# Mutating a nanobody against a putative pterin-4-alpha-carbinolamine dehydratase

The target is a putative pterin-4-alpha-carbinolamine dehydratase from Ulvibacterium.

Target sequence: MEKLSERTITERLEKFERWQYKDGAIEANFTFKDFREAFSMMTHIAFECEAHNHHPDWTNVYNSLKIRLNTHDAGGVTEKDFQLAHSIEEIIL

Starting nanobody, numbered sequentially along the chain: QVQLQESGGGLVQAGGSLRLSCAASGRTFSIDAMGWFRQAPGTEREFVAAILWSDDITYYADSVKGRFTISIDKAKNTVYLQMNSLKPEDTAVYYCAALSFDRYGGFEAYWGQGTQVTVSS

In silico complex, binder last:
Amino acid sequence: MEKLSERTITERLEKFERWQYKDGAIEANFTFKDFREAFSMMTHIAFECEAHNHHPDWTNVYNSLKIRLNTHDAGGVTEKDFQLAHSIEEIIL
Amino acid sequence: QVQLQESGGGLVQAGGSLRLSCAASGRTFSIDAMGWFRQAPGTEREFVAAILWSDDITYYADSVKGRFTISIDKAKNTVYLQMNSLKPEDTAVYYCAALSFDRYGGFEAYWGQGTQVTVSS
């Protein structure tokens, strides 16, 4: 899997309004009603990550979830990151 | 280490019902969620349903909502999948999965061996 150019990433992000390219990853922040809802969403997303065999770097603080996606083996953002981002949005939004 | 054992698969006519079971066992048991996946030949593995162990909150794939019900028996460390109104498209190997979160935002999944469900016309 080859990393995408910054131009390609920027073009793809035009359809991902909640995501931005930052420090070698695409990143989004989501806020939920409370911790229970945030954890429930993380659980659903975790099972989806297992289906993709691709995992985020993420941080949960109470009702807030920051998700960062990149592909370590490729040294940057790849198509796998966008595929997972799409699935995550289908779960949350 | 957690071990998962599925049971209850088999052959059923379209419109019929089937109940899958998955018993969890192991020396240390800190499971946060359990769920079911399925895979038909030549396809990618597909999420079916999941349930939070402590709160009984459930999630379903759109393709099974209203027909399948996930539940748990905490005393038996067992998750169930009640499958009603079965369709030939539900034919697949069904895998039980368990999920454990760590303190750093990571998680680990454990998988069963799978049980075949075949729905005939």

Every structure and change in binding described here is a computed prediction, not a measurement.

## Step 1: G106N

What happens when a glycine in the nanobody's CDR3 loop becomes asparagine?

Result: The variant ranks about level with the starting design, which remains the parent sequence. Neither residue makes a lasting contact with the target.

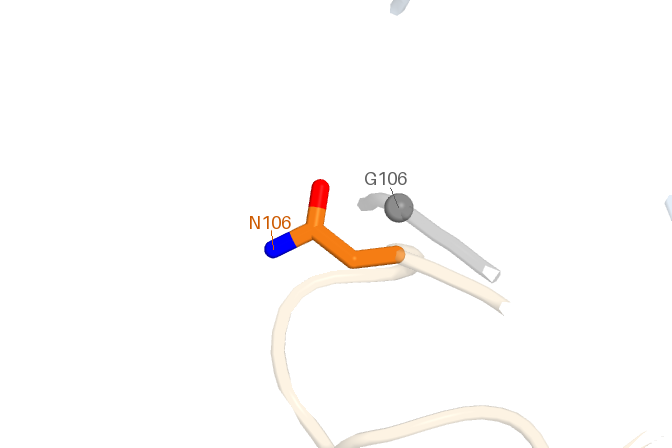
G106N, with no target residue near enough to draw; close-ups show old side chains in gray, new ones in orange and target residues in blue. These views use one predicted model apiece and draw its polar contacts as dashes; the discussion ignores those that don't recur across predictions.

## Step 2: G35N, I57T, F101L and G105S

How does the binder take G35N in CDR1, I57T in CDR2, and F101L and G105S in CDR3?

Result: It ranks far lower, and the mutations are dropped. In the parent sequence, G35 grazes target F47, I57 rests on target R36, F101 covers target F39, T43 and A46, and G105 makes a backbone hydrogen bond to target W58. The variant cannot be placed reliably. Losing the aromatic ring may matter, but no mutation can be singled out.

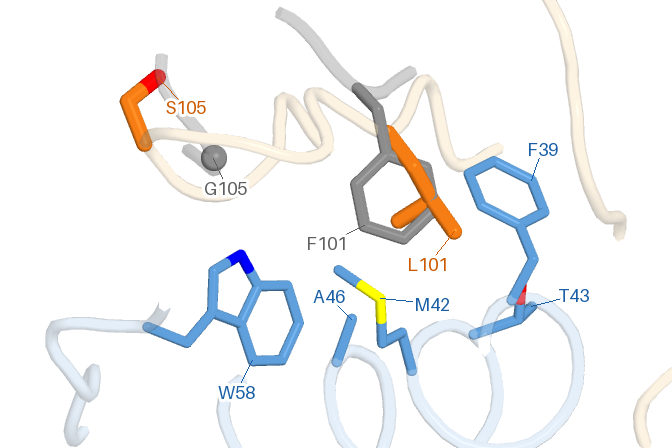
F101L and G105S beside target F39, M42, T43, A46 and W58.

## Step 3: D55R and L99R

Do arginines suit position 55 in CDR2 and position 99 in CDR3?

Result: The pair ranks far lower and is discarded. It removes the salt bridge from binder D55 to target R36, along with the leucine lying against target T43, A46 and F47. No dependable pose emerges, though charge repulsion and a charge buried in a largely nonpolar patch are both plausible costs.

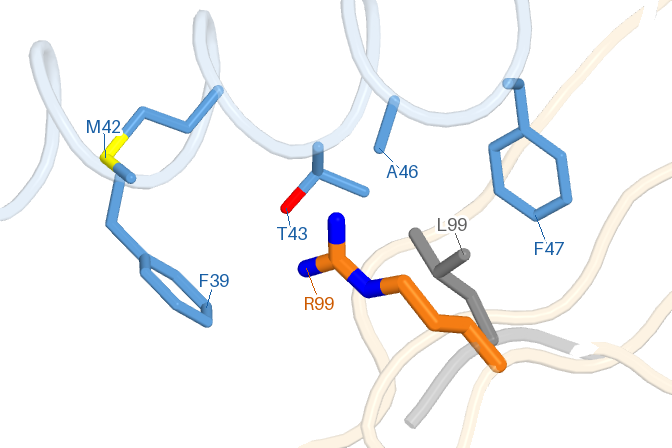
L99R laid onto the parent's pose, near target F39, M42, T43, A46 and F47.

## Step 4: G105M

What does methionine do in place of glycine 105 in CDR3?

Result: This design ranks lower, so glycine stays. G105 forms a backbone hydrogen bond with target W58, but the variant's placement is too uncertain for contacts to explain the drop.

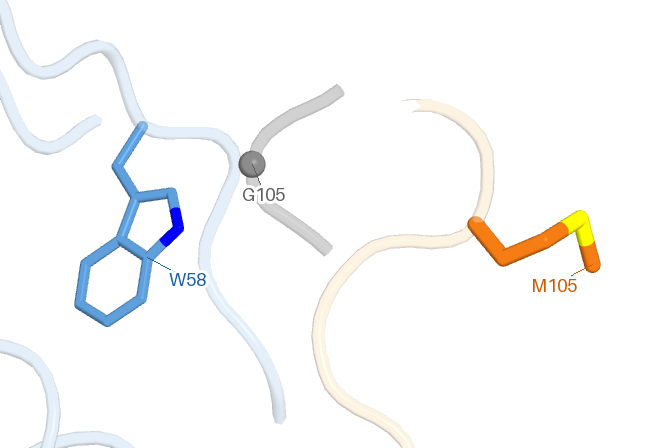
G105M superimposed on the parent's pose, next to target W58.

## Step 5: I57L and F107W

What comes of pairing leucine in CDR2 with a larger aromatic ring in CDR3?

Result: The variant ranks higher and becomes the parent sequence. Binder F107 lay against target A46, E50, H55 and W58. Tryptophan still meets A46, H55 and W58, reaches target C49 and P56, and hydrogen-bonds to E50. Position 57 trades its packing with target R36 for a light touch on target S40, and binder A97 loses target F47. The broad indole ring and its NH donor probably drive the gain, although the two mutations are not separated here.

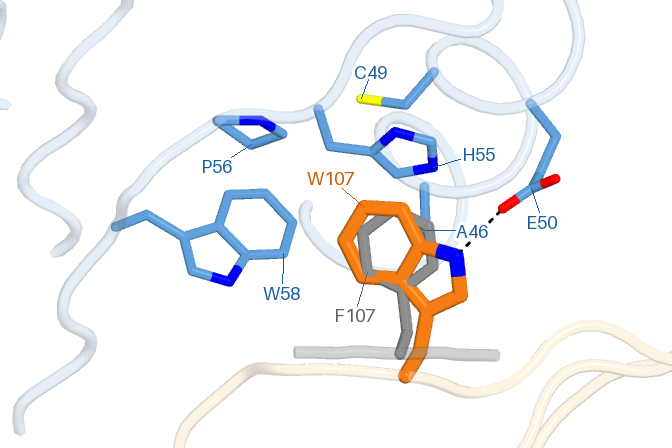
F107W among target A46, C49, E50, H55, P56 and W58.

## Step 6: G106N

How does asparagine at 106 fare now that its CDR3 neighbor is tryptophan?

Result: This time it ranks higher and is carried forward. Where glycine had no lasting contact, N106 just brushes target W58, while binder D55 stops packing against target R36. These shifts hardly explain the gain, but comparison with step 1 shows that a mutation's effect can depend on the sequence around it.

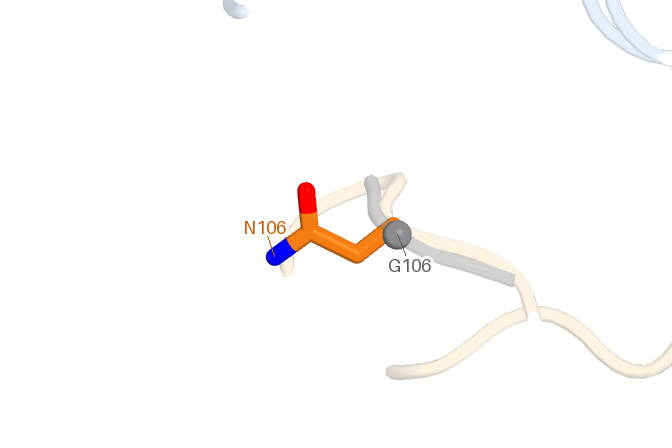
G106N, with no target residue close enough to show.

## Step 7: Y104W and W107F

What if CDR3 gains a tryptophan at 104 and returns to phenylalanine at 107?

Result: The exchange ranks lower, and the parent sequence stands. Position 104 has no steady contact with either side chain. F107 keeps target A46, H55 and W58 but loses target C49, P56 and the hydrogen bond to E50, which is the likelier cause.

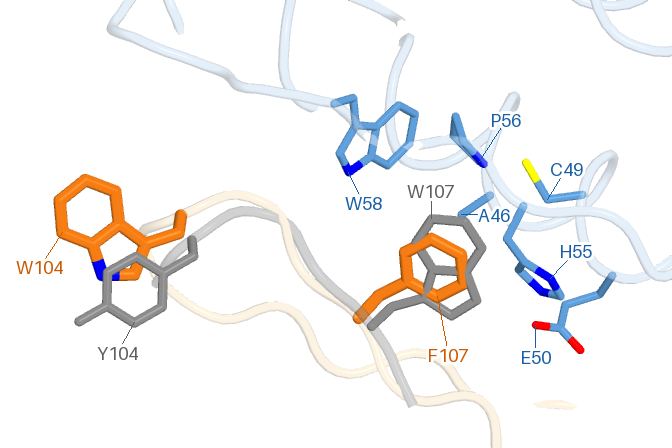
W107F and Y104W with target A46, C49, E50, H55, P56 and W58.

## Step 8: D55N, D56G, G105M and E108T

How does G105M fare alongside the removal of acidic side chains at 55 and 56 in CDR2 and 108 in CDR3?

Result: Together they rank higher, and all four enter the parent sequence. M105 keeps the backbone hydrogen bond to target W58 and adds packing against target F39, M42 and N60, a partly hydrophobic surface that glycine has no side chain to reach. N55 only skims target R36 and S40, positions 56 and 108 still lack steady contacts, and binder Y59 loses a hydrogen bond to target S40 while keeping the one to its backbone.

The methionine's packing is a tempting explanation, yet G105M alone ranks lower in step 4. Any benefit seems to depend on its companions or on the mutations adopted in between.

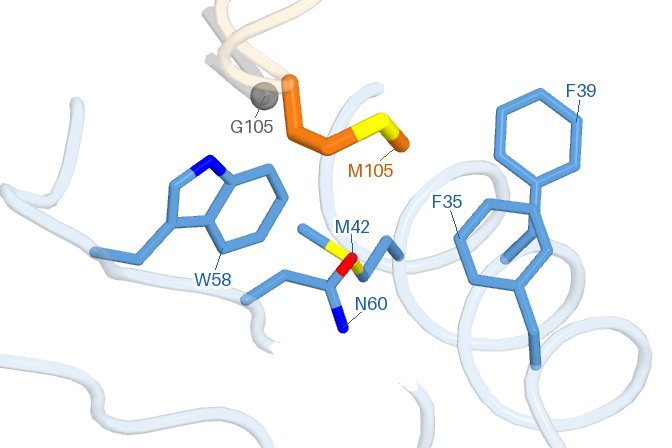
G105M with target F35, F39, M42, W58 and N60.

## Step 9: L99Y

Can tyrosine stand in for leucine 99 in CDR3?

Result: L99Y ranks far lower and is not kept. Leucine sits against target A46 and F47, whereas the variant finds no trustworthy pose. As with the arginine in step 3, a larger, more polar side chain may not fit this nonpolar spot.

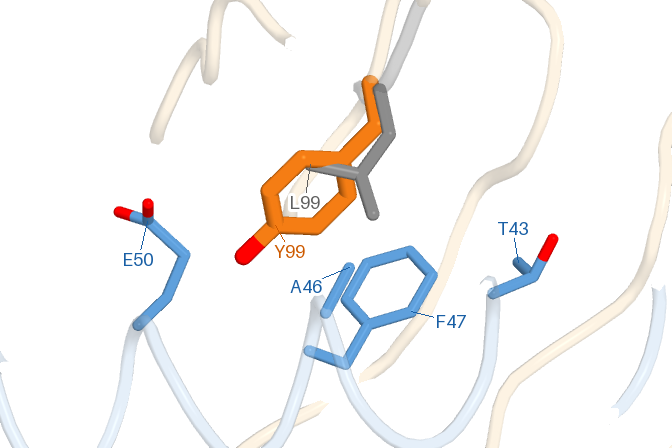
L99Y near target T43, A46, F47 and E50.

## Step 10: W53L, G56D, S100D and W107Y

What follows from W53L and G56D in CDR2, combined with S100D and W107Y in CDR3?

Result: The combination ranks lower, leaving the parent sequence unchanged. Positions 53, 56 and 100 hold no steady contact before or after. Y107 hydrogen-bonds to target E50, H55 and the backbone of A46, but gives up tryptophan's packing against target C49, H55 and P56. Binder M105 gains target F35, and binder F101 loses target A46. Extra hydrogen bonds may not repay the smaller ring, though the other mutations could contribute.

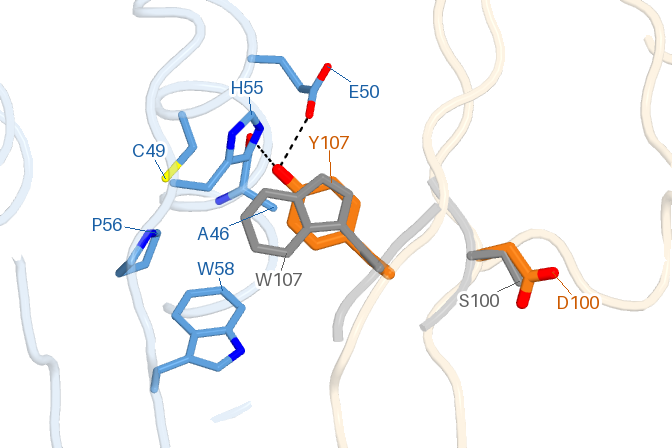
W107Y and S100D with target A46, C49, E50, H55, P56 and W58.

## Step 11: M34Y and L52Y

How do tyrosines perform at 34 in CDR1 and 52 in CDR2?

Result: They rank lower and are set aside. Position 34 only grazes target F47 either way. Y52 keeps leucine's contacts with target S40 and T43 and hydrogen-bonds to the S40 backbone, but binder Y59 loses its own bond there. Binder F37 also loses target E50, while M105 gains target F35. The new hydrogen bond may simply displace an existing one.

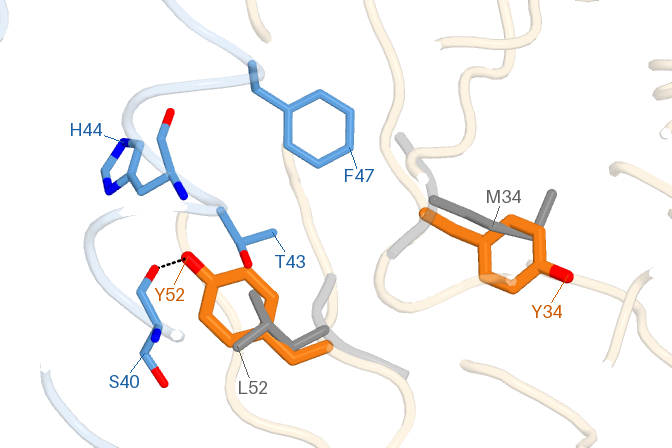
L52Y and M34Y with target S40, T43, H44 and F47.

## Step 12: W107L

What does an aliphatic side chain do at position 107 in CDR3?

Result: Leucine ranks far lower, so tryptophan remains. W107 spans target A46, C49, H55, P56 and W58 and hydrogen-bonds to target E50, while the variant has no convincing placement. This lone mutation suggests that hydrophobicity is not enough, and that the site favors a broad, flat ring.

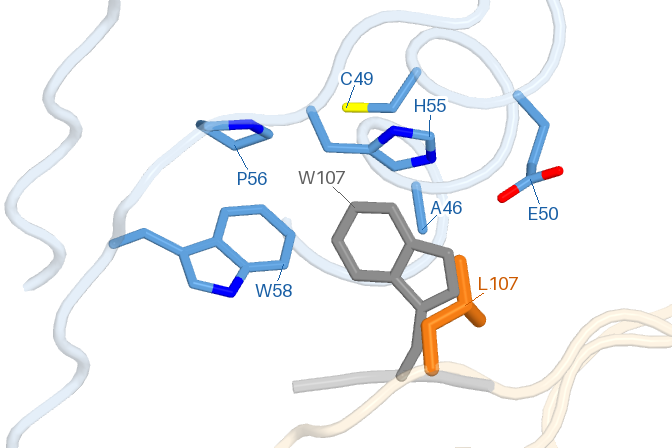
W107L amid target A46, C49, E50, H55, P56 and W58.

## Step 13: L57I and Y59T

What happens when CDR2 regains isoleucine at 57 and takes threonine at 59?

Result: The design ranks lower and is not adopted. Either residue at 57 lightly touches target S40. T59 still meets target H44 but lacks tyrosine's hydrogen bond to the target S40 backbone, probably because it is too short. Binder F37 also loses target E50, and W107 loses target P56.

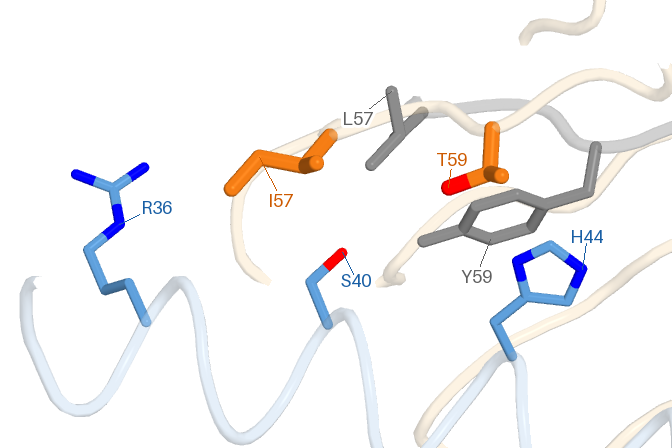
Y59T and L57I beside target R36, S40 and H44.

## Step 14: Y59R and F101L

Can arginine in CDR2 and leucine in CDR3 replace two aromatic residues?

Result: This variant ranks far lower, and both rings are retained. In the parent sequence, Y59 engages target H44 and the S40 backbone, and F101 covers target F39, T43 and A46. The new contacts cannot be modelled reliably. F101L also appears in the steep drop of step 2, but neither step isolates it.

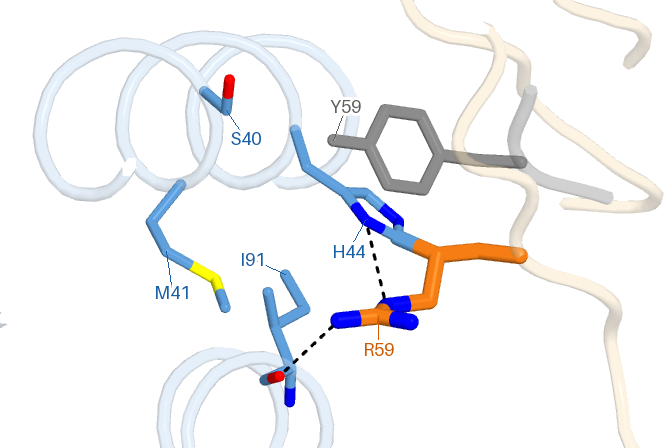
Y59R near target S40, M41, H44 and I91.

## Step 15: L57P and Y59T

How does threonine 59 fare in CDR2 with proline at 57?

Result: The pair ranks lower, and the parent sequence holds. P57 loses the faint contact with target S40, and T59 keeps target H44 without the bond to the S40 backbone. Binder F37 loses target E50, while M105 gains target F35. Y59T, shared with step 13, is the likely liability.

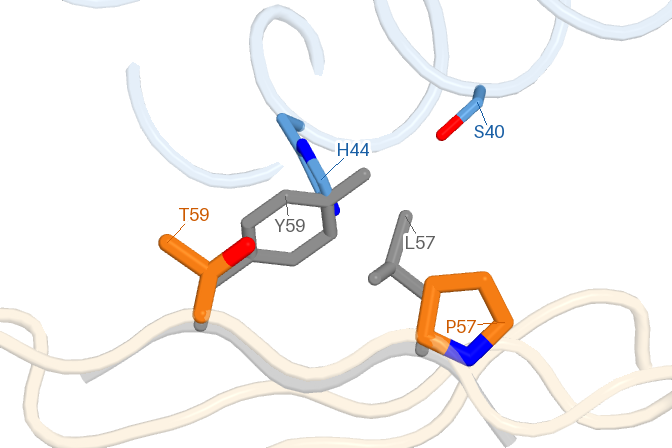
Y59T and L57P next to target S40 and H44.

## Step 16: S100T

What does an added methyl group do at position 100 in CDR3?

Result: The ranking is essentially unchanged, and serine stays. Neither side chain has a steady partner on the target, which probably explains the tie.

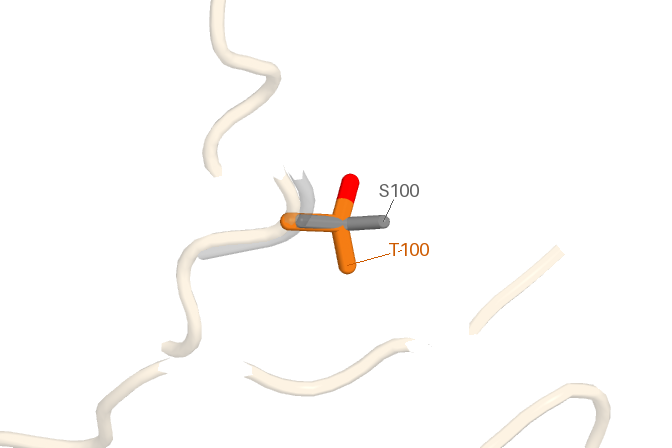
S100T, with no target residue within drawing range.

## Step 17: A33N

How does asparagine compare with alanine at position 33 in CDR1?

Result: A33N ranks lower and is dropped. Alanine rests against target F47, and asparagine keeps that contact while adding target T43. The extra contact may not offset the cost of placing a polar amide by an aromatic ring with no hydrogen bond to the target.

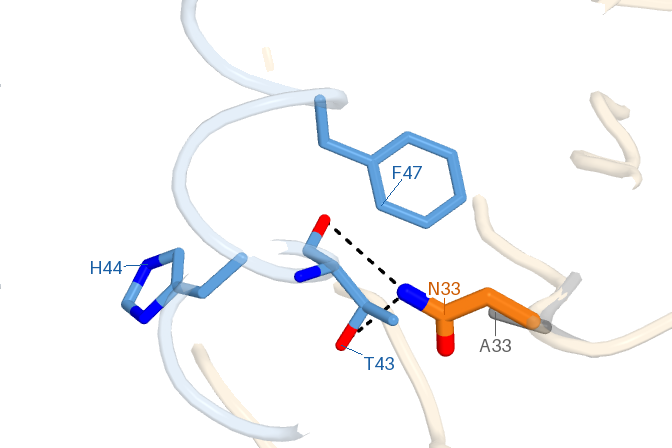
A33N with target T43, H44 and F47.

## The final design and what the target favors

The best design is the one from step 8: QVQLQESGGGLVQAGGSLRLSCAASGRTFSIDAMGWFRQAPGTEREFVAAILWSNGLTYYADSVKGRFTISIDKAKNTVYLQMNSLKPEDTAVYYCAALSFDRYMNWTAYWGQGTQVTVSS

It carries D55N, D56G, I57L, G105M, G106N, F107W and E108T. It ranks far higher than the start, and its interface is predicted with moderate confidence.

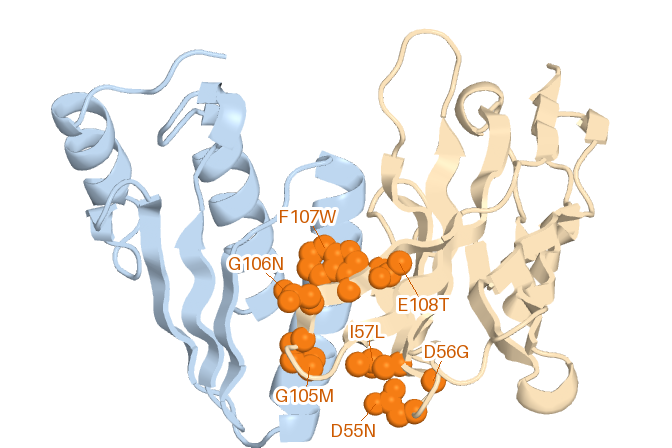
The final complex, with the target in pale blue, the binder in pale orange and side chains that differ from the start as orange spheres.

The predictions favor a binder that covers the target's helical face with nonpolar side chains of the right size: a small A33 against target F47, leucine 99 against target A46 and F47, and probably an aromatic F101 over target F39, T43 and A46. The binder's framework F37 and F47 also meet target F47. In CDR2, the favored designs keep L52 against target S40 and T43, and Y59 reaching target H44 and the S40 backbone.

At binder position 107, the predictions prefer tryptophan, which combines wide packing with a hydrogen bond to target E50. M105 extends the interface to target F39, M42 and N60, but both it and N106 are favored only in some sequence backgrounds.

The predictions argue against large or polar replacements for L99, smaller side chains at 107 and an amide at 33. With less certainty, since those mutations come in groups, they also argue against removing the rings at 59 and 101.